The binder covers a mostly helical surface of its target, where exposed hydrophobic side chains lie beside charged and polar ones. The target is NACHT, LRR and PYD domains-containing protein 3-like isoform X4 from Alligator mississippiensis, possibly just one domain of it, and the binder is a 118-residue nanobody. All structures here are computed, and each outcome reflects a prediction about the interface, not a measured affinity.

Target sequence: MSMDRRCADLESSLKHLGKAELKEFKVKLNKYKPQGGFQPVLWSELESADTLDIVRVLRGHFVEPYALQVAADIMALINKKDLESTLRQAHDLISIEAVQLR

Starting nanobody: QVQLVESGGGLVQAGGSLRLSCAASGSKFPIKLMGWYRQAPGKQRDFLAVIGTTRITKYADSVKGRFTISRDNAKNTAYLQMNSLKVEDTAVYYCAAITPTDIELIYWGQGTQVTVSS

Numbering is sequential along each chain and follows no antibody scheme. Every mutation is in the binder, and each mutant is built from and compared with the working design, the best one so far.

The first mutant combines Leu33Ile in CDR1 with Lys58Phe in CDR2. Leu33 rests on target Ser95, Ile96 and Val99, and Lys58 on Ile96. The pair ranks lower. Phe58 adds target Gln100, but Ile33 loses Val99, suggesting that leucine's shape spans this helix better.

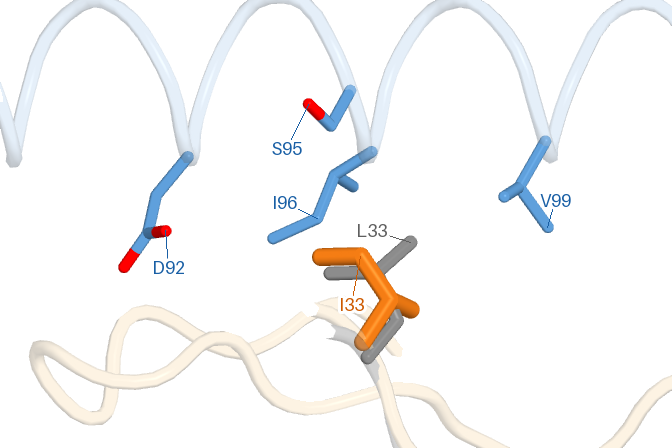
Leu33Ile beside target Asp92, Ser95, Ile96 and Val99, with the old side chain gray, the new one orange and target residues blue. Throughout, dashed lines are the polar contacts of just the one model drawn; the description keeps to bonds found in a majority of the models.

Gly52Phe and Thr101Ser alter a CDR2 glycine that grazes target Asp92 and Ile96 and a CDR3 threonine with no stable contact. Predicted binding is greatly reduced, and no reliable pose emerges. A phenyl ring probably cannot fit where the glycine approaches the helix.

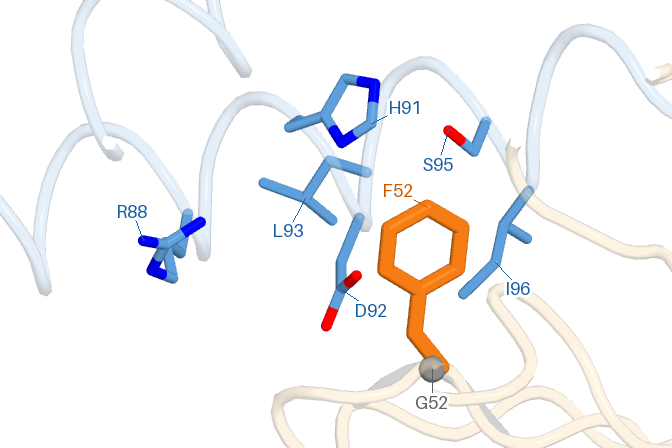
Gly52Phe laid onto the earlier pose, near target Asp92, Leu93, Ser95 and Ile96.

Thr53Ile and Thr54Val replace CDR2 threonines that both hydrogen-bond to target Asp92, with Thr54 also touching Arg88 and Gln89. The change is predicted to be severely damaging. The complex cannot be modelled with confidence, plausibly because neither replacement has a hydroxyl to offer the carboxylate.

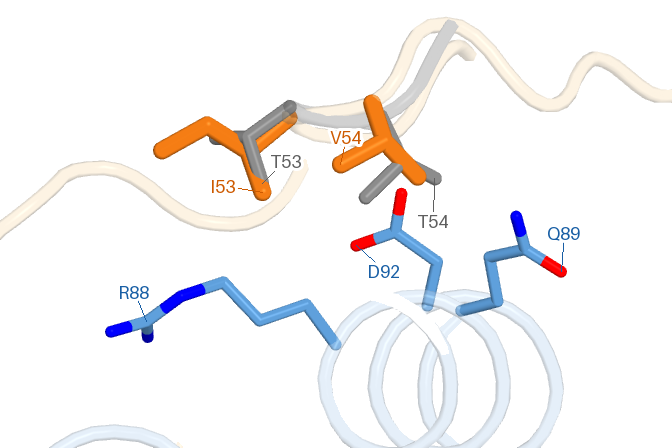
Thr53Ile and Thr54Val with target Arg88, Gln89 and Asp92.

Leu33Tyr comes with Ile98Val in CDR3. Both original residues touch target Val99, and Leu33 also covers Ser95 and Ile96. This mutant ranks far lower and has no dependable placement. Tyrosine may crowd the helix while the shorter valine falls away from it.

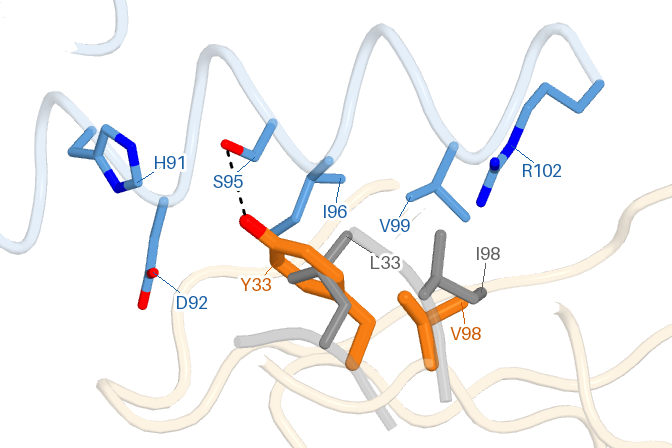
Leu33Tyr and Ile98Val near target Ser95, Ile96 and Val99.

Thr54Asn and Lys58His change one partner of target Asp92 and one of Ile96. Predicted binding falls sharply, leaving the pose uncertain. Asparagine can donate hydrogen bonds, so position 54 may need threonine's geometry as well as its polarity, although His58 could share the blame.

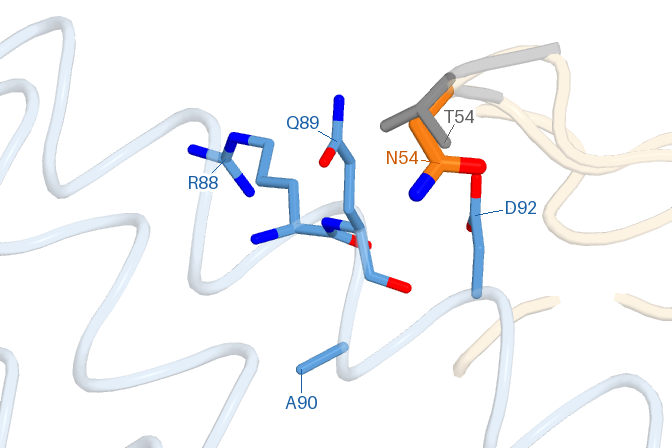
Thr54Asn superimposed on the earlier pose, with target Arg88, Gln89 and Asp92.

Gly52Ala adds a methyl group close to target Asp92 and Ile96, while Thr53Ser removes one from a residue hydrogen-bonded to Asp92. Together they are predicted to be strongly deleterious, and no convincing pose is found. Since serine keeps the hydroxyl, crowding at 52 or loss of threonine's branching is the likelier cause.

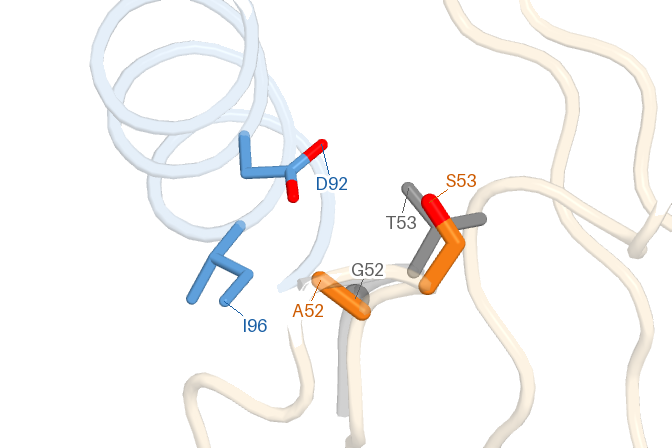
Gly52Ala and Thr53Ser beside target Asp92 and Ile96.

Lys32Arg, Arg55Tyr and Pro100Leu span all three CDRs. Lys32 hydrogen-bonds to target His91 and forms a salt bridge with Asp92, Arg55 skims Asp92, and Pro100 lies on Ser95. The set is predicted to be neutral and is not kept. Arg32 touches target His91 and hydrogen-bonds to Ser95, perhaps offsetting the lost salt bridge. Tyr55 and Leu100 only brush Asp92 and Gln35, respectively.

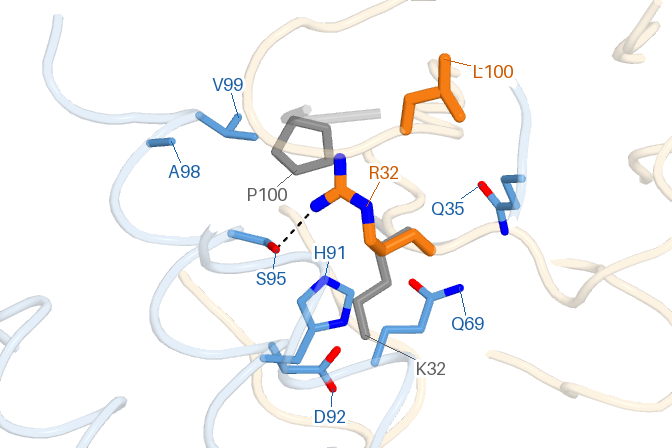
Lys32Arg and Pro100Leu with target Gln35, His91, Asp92 and Ser95.

Pro30Ser in CDR1 and Thr101Val in CDR3 change residues with no consistent hold on the target. Predicted binding is improved, and this becomes the working design. Ser30 hydrogen-bonds to target Gln35, Val101 meets Gln35, Gly36 and Tyr66, and binder Lys32 gains a hydrogen bond to the backbone of target Arg88. Either mutation may help by engaging the target loop, one through a new hydroxyl and the other through a nonpolar surface.

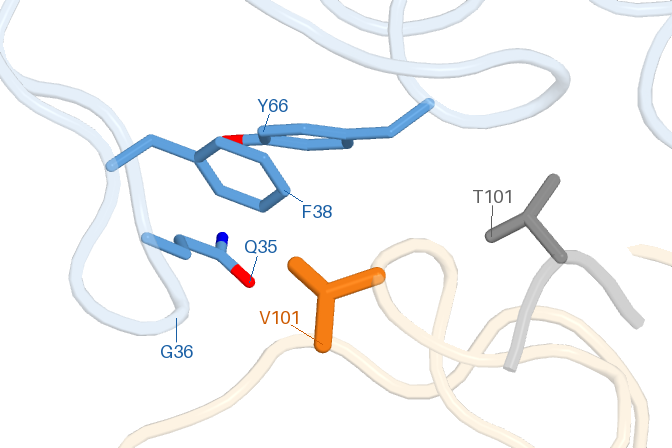
Thr101Val with target Gln35, Gly36, Phe38 and Tyr66, the old binder laid onto the new pose.

Leu33Met is combined with Arg55Tyr and Pro100Leu. Leu33 covers target Ser95, Ile96 and Val99, Arg55 grazes Asp92, and Pro100 now touches Gln69. The mutant ranks lower. In a shifted pose, Leu100 reaches target Gln35, Phe38 and Tyr66, Met33 trades Val99 for Asp92, and Tyr55 stays peripheral. Binder Lys32 loses its salt bridge and its bond to the Arg88 backbone and sits near that arginine's positive charge, which may outweigh the added packing.

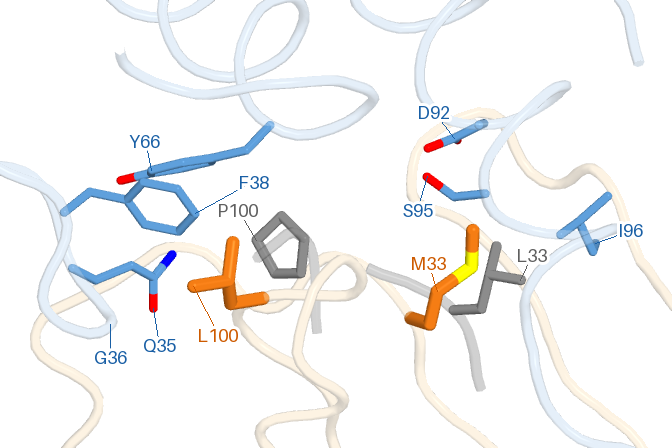
Leu33Met and Pro100Leu among target Gln35, Phe38, Tyr66, Asp92 and Ile96.

Ile103Glu and Glu104Asp lie in CDR3, where Ile103 contacts target Pro65, Ile94, Ser95 and Ala98, and Glu104 makes a salt bridge and a backbone hydrogen bond with Arg102. Predicted binding is reduced. Asp104 keeps the salt bridge, while Glu103 hydrogen-bonds to target His91, Ser95 and Arg102 but leaves Ile94 and Ala98. Those bonds probably do not repay the cost of putting a charge on a largely nonpolar patch.

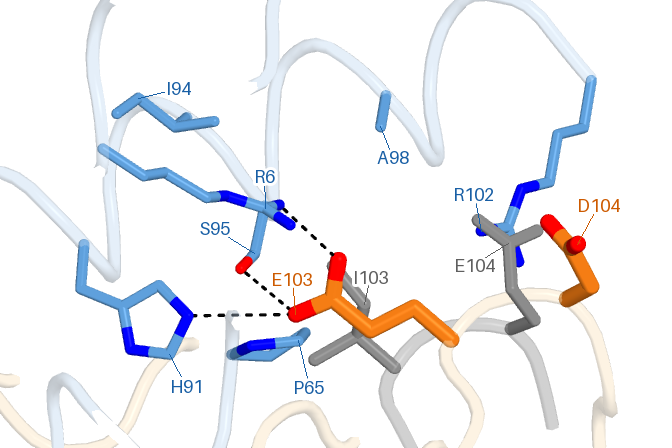
Ile103Glu and Glu104Asp with target Pro65, His91, Ser95 and Arg102.

Gly52Arg and Ile56Met replace the glycine next to target Asp92 and a CDR2 isoleucine lying across Gln89, Leu93 and Ile96. The result ranks far lower, without a trustworthy pose. Lack of room at 52 is again a reasonable explanation, though the flexible methionine may contribute.

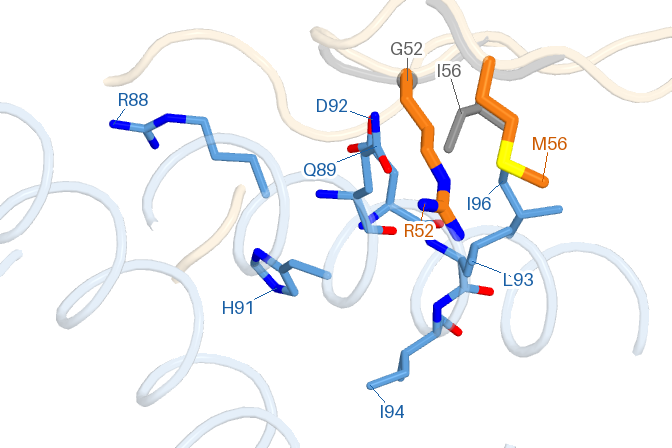
Gly52Arg and Ile56Met overlaid on the earlier pose, near target Gln89, Asp92, Leu93 and Ile96.

Lys58Tyr changes a residue touching target Ile96 and Gln100, and Pro100Val one touching Gln69. The pair is predicted to be advantageous, and both enter the working design. Tyr58 keeps the same partners, whereas Val100 adds target Tyr66 and His91, and framework Phe47 gains Val99. The broader packing of the compact valine seems the likelier source of the gain.

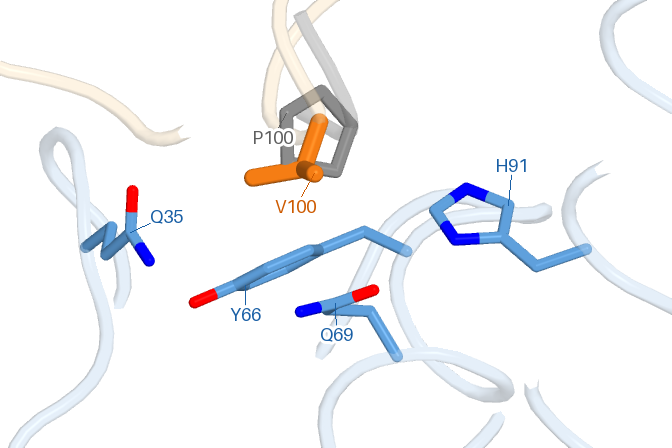
Pro100Val with target Gln35, Tyr66, Gln69 and His91.

Gly52Asp and the CDR3 mutation Leu105Ser affect residues in glancing contact with target Asp92 and Arg102, respectively. They are predicted to be highly damaging. The binder adopts a different pose, with Asp52 on target Val99 and Ser105 just reaching Gln69. Added bulk and repulsion from Asp92 may displace CDR2.

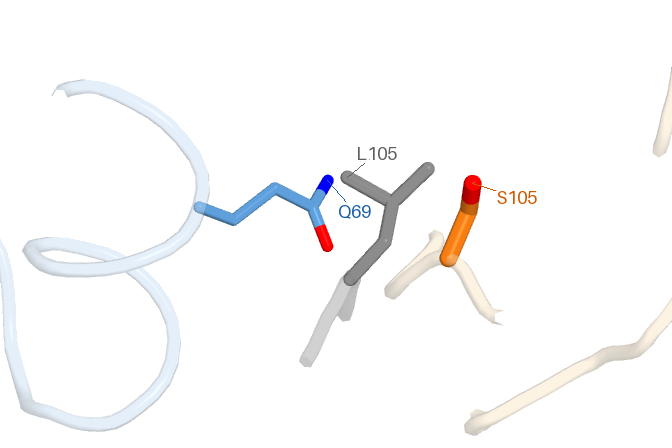
Leu105Ser near target Gln69, with the old binder placed onto the new pose.

Tyr58Lys restores the lysine, alongside Ile103Val and Glu104Asp. Tyr58 rests on target Ile96 and Gln100, Ile103 on Pro65, Ser95 and Ala98, and both Ile103 and Glu104 make backbone hydrogen bonds with Arg102. This mutant ranks higher, and all three mutations are carried forward. Lys58 and Val103 keep the packing partners, and Asp104 adds a salt bridge to Arg102 that Glu104 lacks in the preceding model. Binder Phe29 gains target Phe38, and Val100 a backbone hydrogen bond with His91, although Val101 leaves Gln35. The shorter side chains may let CDR3 settle more closely.

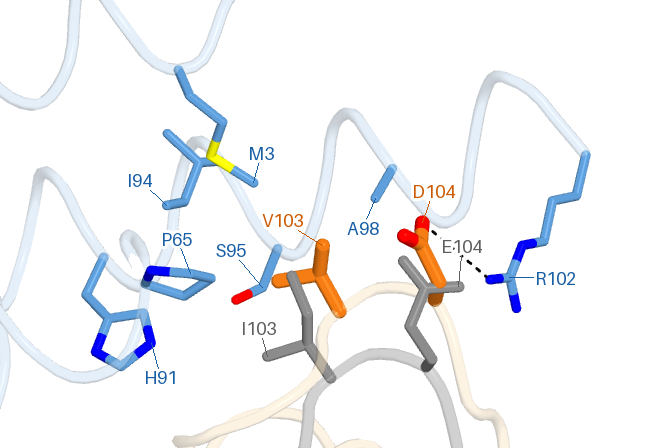
Ile103Val and Glu104Asp beside target Pro65, Ser95, Ala98 and Arg102.

Val101Tyr and Ile106Phe put aromatic rings into CDR3, where Val101 touches target Phe38 and Tyr66 and Ile106 touches Arg102. Predicted binding is much reduced. Tyr101 exchanges Tyr66 for target Val63, and Phe106 adds Val99. Despite new hydrogen bonds elsewhere, binder Lys32 and Val100 lose theirs to target Arg88 and His91, and Ile98 loses Val99. The rings may push neighboring residues out of position.

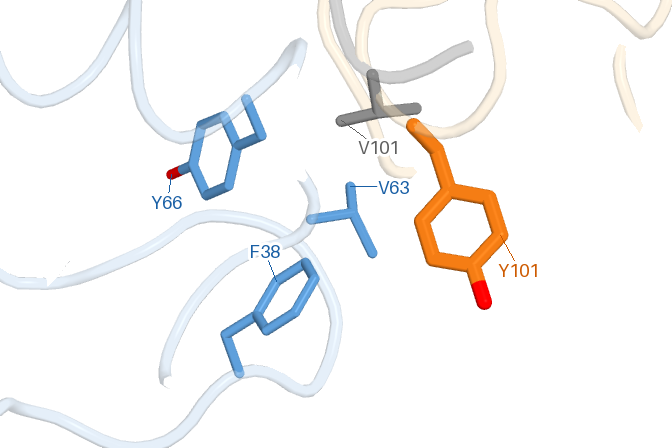
Val101Tyr with target Phe38, Val63 and Tyr66.

Val101Ser and Ile106Asn make the same partners of target Phe38, Tyr66 and Arg102 polar. The combination is predicted to be strongly deleterious. Ser101 scarcely reaches target Pro65 and Tyr66, Asn106 has no lasting contact, and the same Lys32, Ile98 and Val100 interactions disappear. Taken with the aromatic mutant, this suggests a preference for medium-sized aliphatic groups at one or both sites.

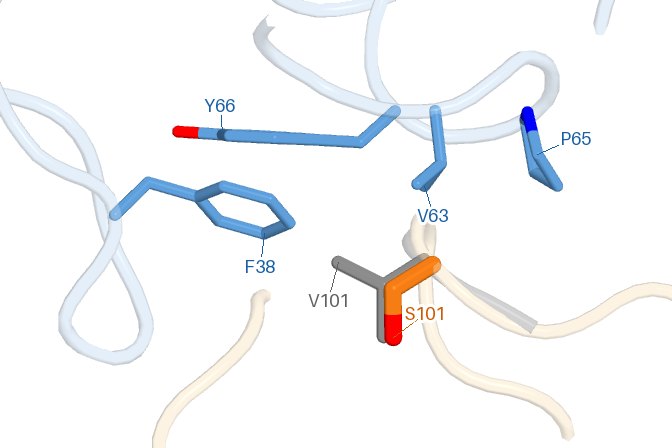
Val101Ser with target Phe38, Val63, Pro65 and Tyr66.

Phe29Arg and Val100Tyr replace the CDR1 ring on target Gln35, Gly36 and Phe38 and the valine against Tyr66, Gln69 and His91. The mutant ranks far lower, and its placement is unresolved. Tyrosine may be too large for the valine's niche, and arginine a poor substitute for aromatic packing.

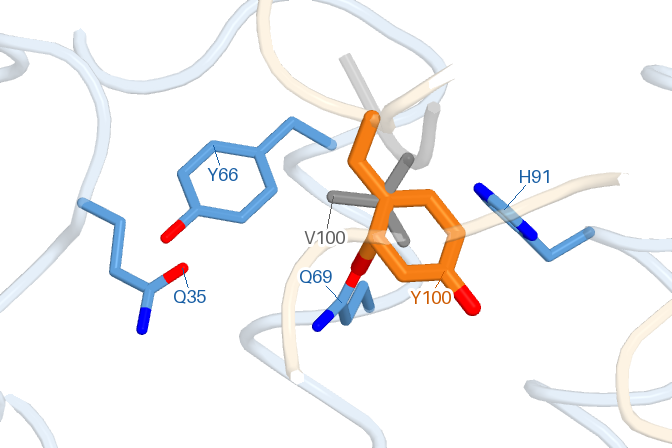
Val100Tyr among target Gln35, Tyr66, Gln69 and His91.

Thr53Arg, Ile56Tyr and Val103Glu come together. Thr53 hydrogen-bonds to target Asp92, Ile56 covers Gln89, Leu93 and Ile96, and Val103 covers Pro65, Ser95 and Ala98. Predicted binding drops steeply, with no credible pose. Arginine could attract Asp92, but bulk in CDR2 and charge at 103 plausibly outweigh that.

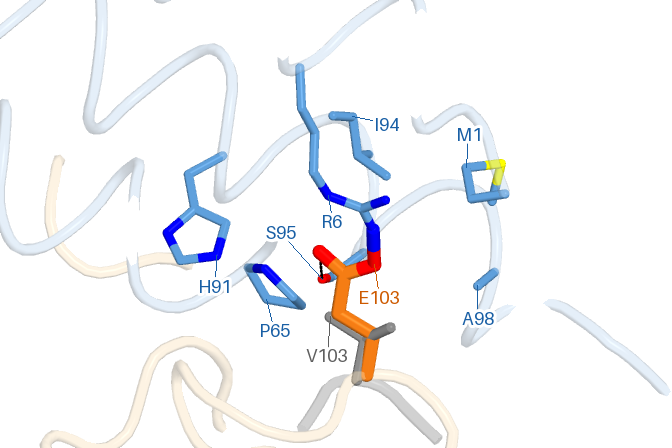
Val103Glu near target Pro65, Ile94, Ser95 and Ala98.

Phe29Thr, Leu33Pro and Val100Thr alter, in turn, the contacts with the target's Gln35 loop, with Ser95, Ile96 and Val99, and with Tyr66, Gln69 and His91. They are predicted to be very damaging. Thr29 leaves the loop, Pro33 retains only Ser95, and Thr100 loses Tyr66, while binder Ser30 and Lys32 also shed hydrogen bonds. Thinner hydrophobic packing is the probable cause, and proline may also distort CDR1.

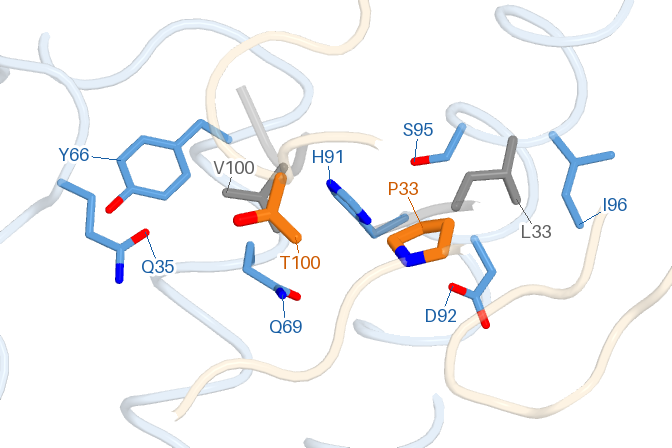
Leu33Pro and Val100Thr with target Tyr66, Gln69, His91, Ser95 and Ile96.

The best design overall carries Pro30Ser, Pro100Val, Thr101Val, Ile103Val and Glu104Asp, with position 58 back at lysine. It ranks far higher than the start, and its interface is predicted with confidence.

Final sequence: QVQLVESGGGLVQAGGSLRLSCAASGSKFSIKLMGWYRQAPGKQRDFLAVIGTTRITKYADSVKGRFTISRDNAKNTAYLQMNSLKVEDTAVYYCAAITVVDVDLIYWGQGTQVTVSS

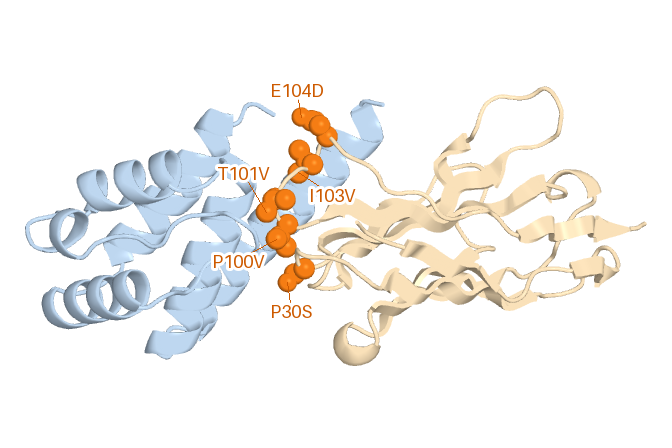
The final complex, with the target pale blue, the binder pale orange and side chains that differ from the start as orange spheres.

Because the mutations come in groups, preferences at single positions remain inferences. The predictions favor a binder that surrounds target Asp92 with the charge of Lys32 and the hydroxyls of Thr53 and Thr54, keeps glycine at 52, and lays aliphatic Leu33, Ile56 and Ile98 along target Leu93, Ile96 and Val99. Aromatic Phe29 and small, polar Ser30 suit the target's Gln35 loop. In CDR3, compact valines at 100, 101 and 103 fit the surface around target Phe38, Pro65 and Tyr66, while acidic Asp104 and aliphatic Ile106 hold Arg102. The predictions disfavor larger residues at 52, replacing the threonine pair or Leu33, aromatic or polar groups at 100 and 101, and a negative charge at 103.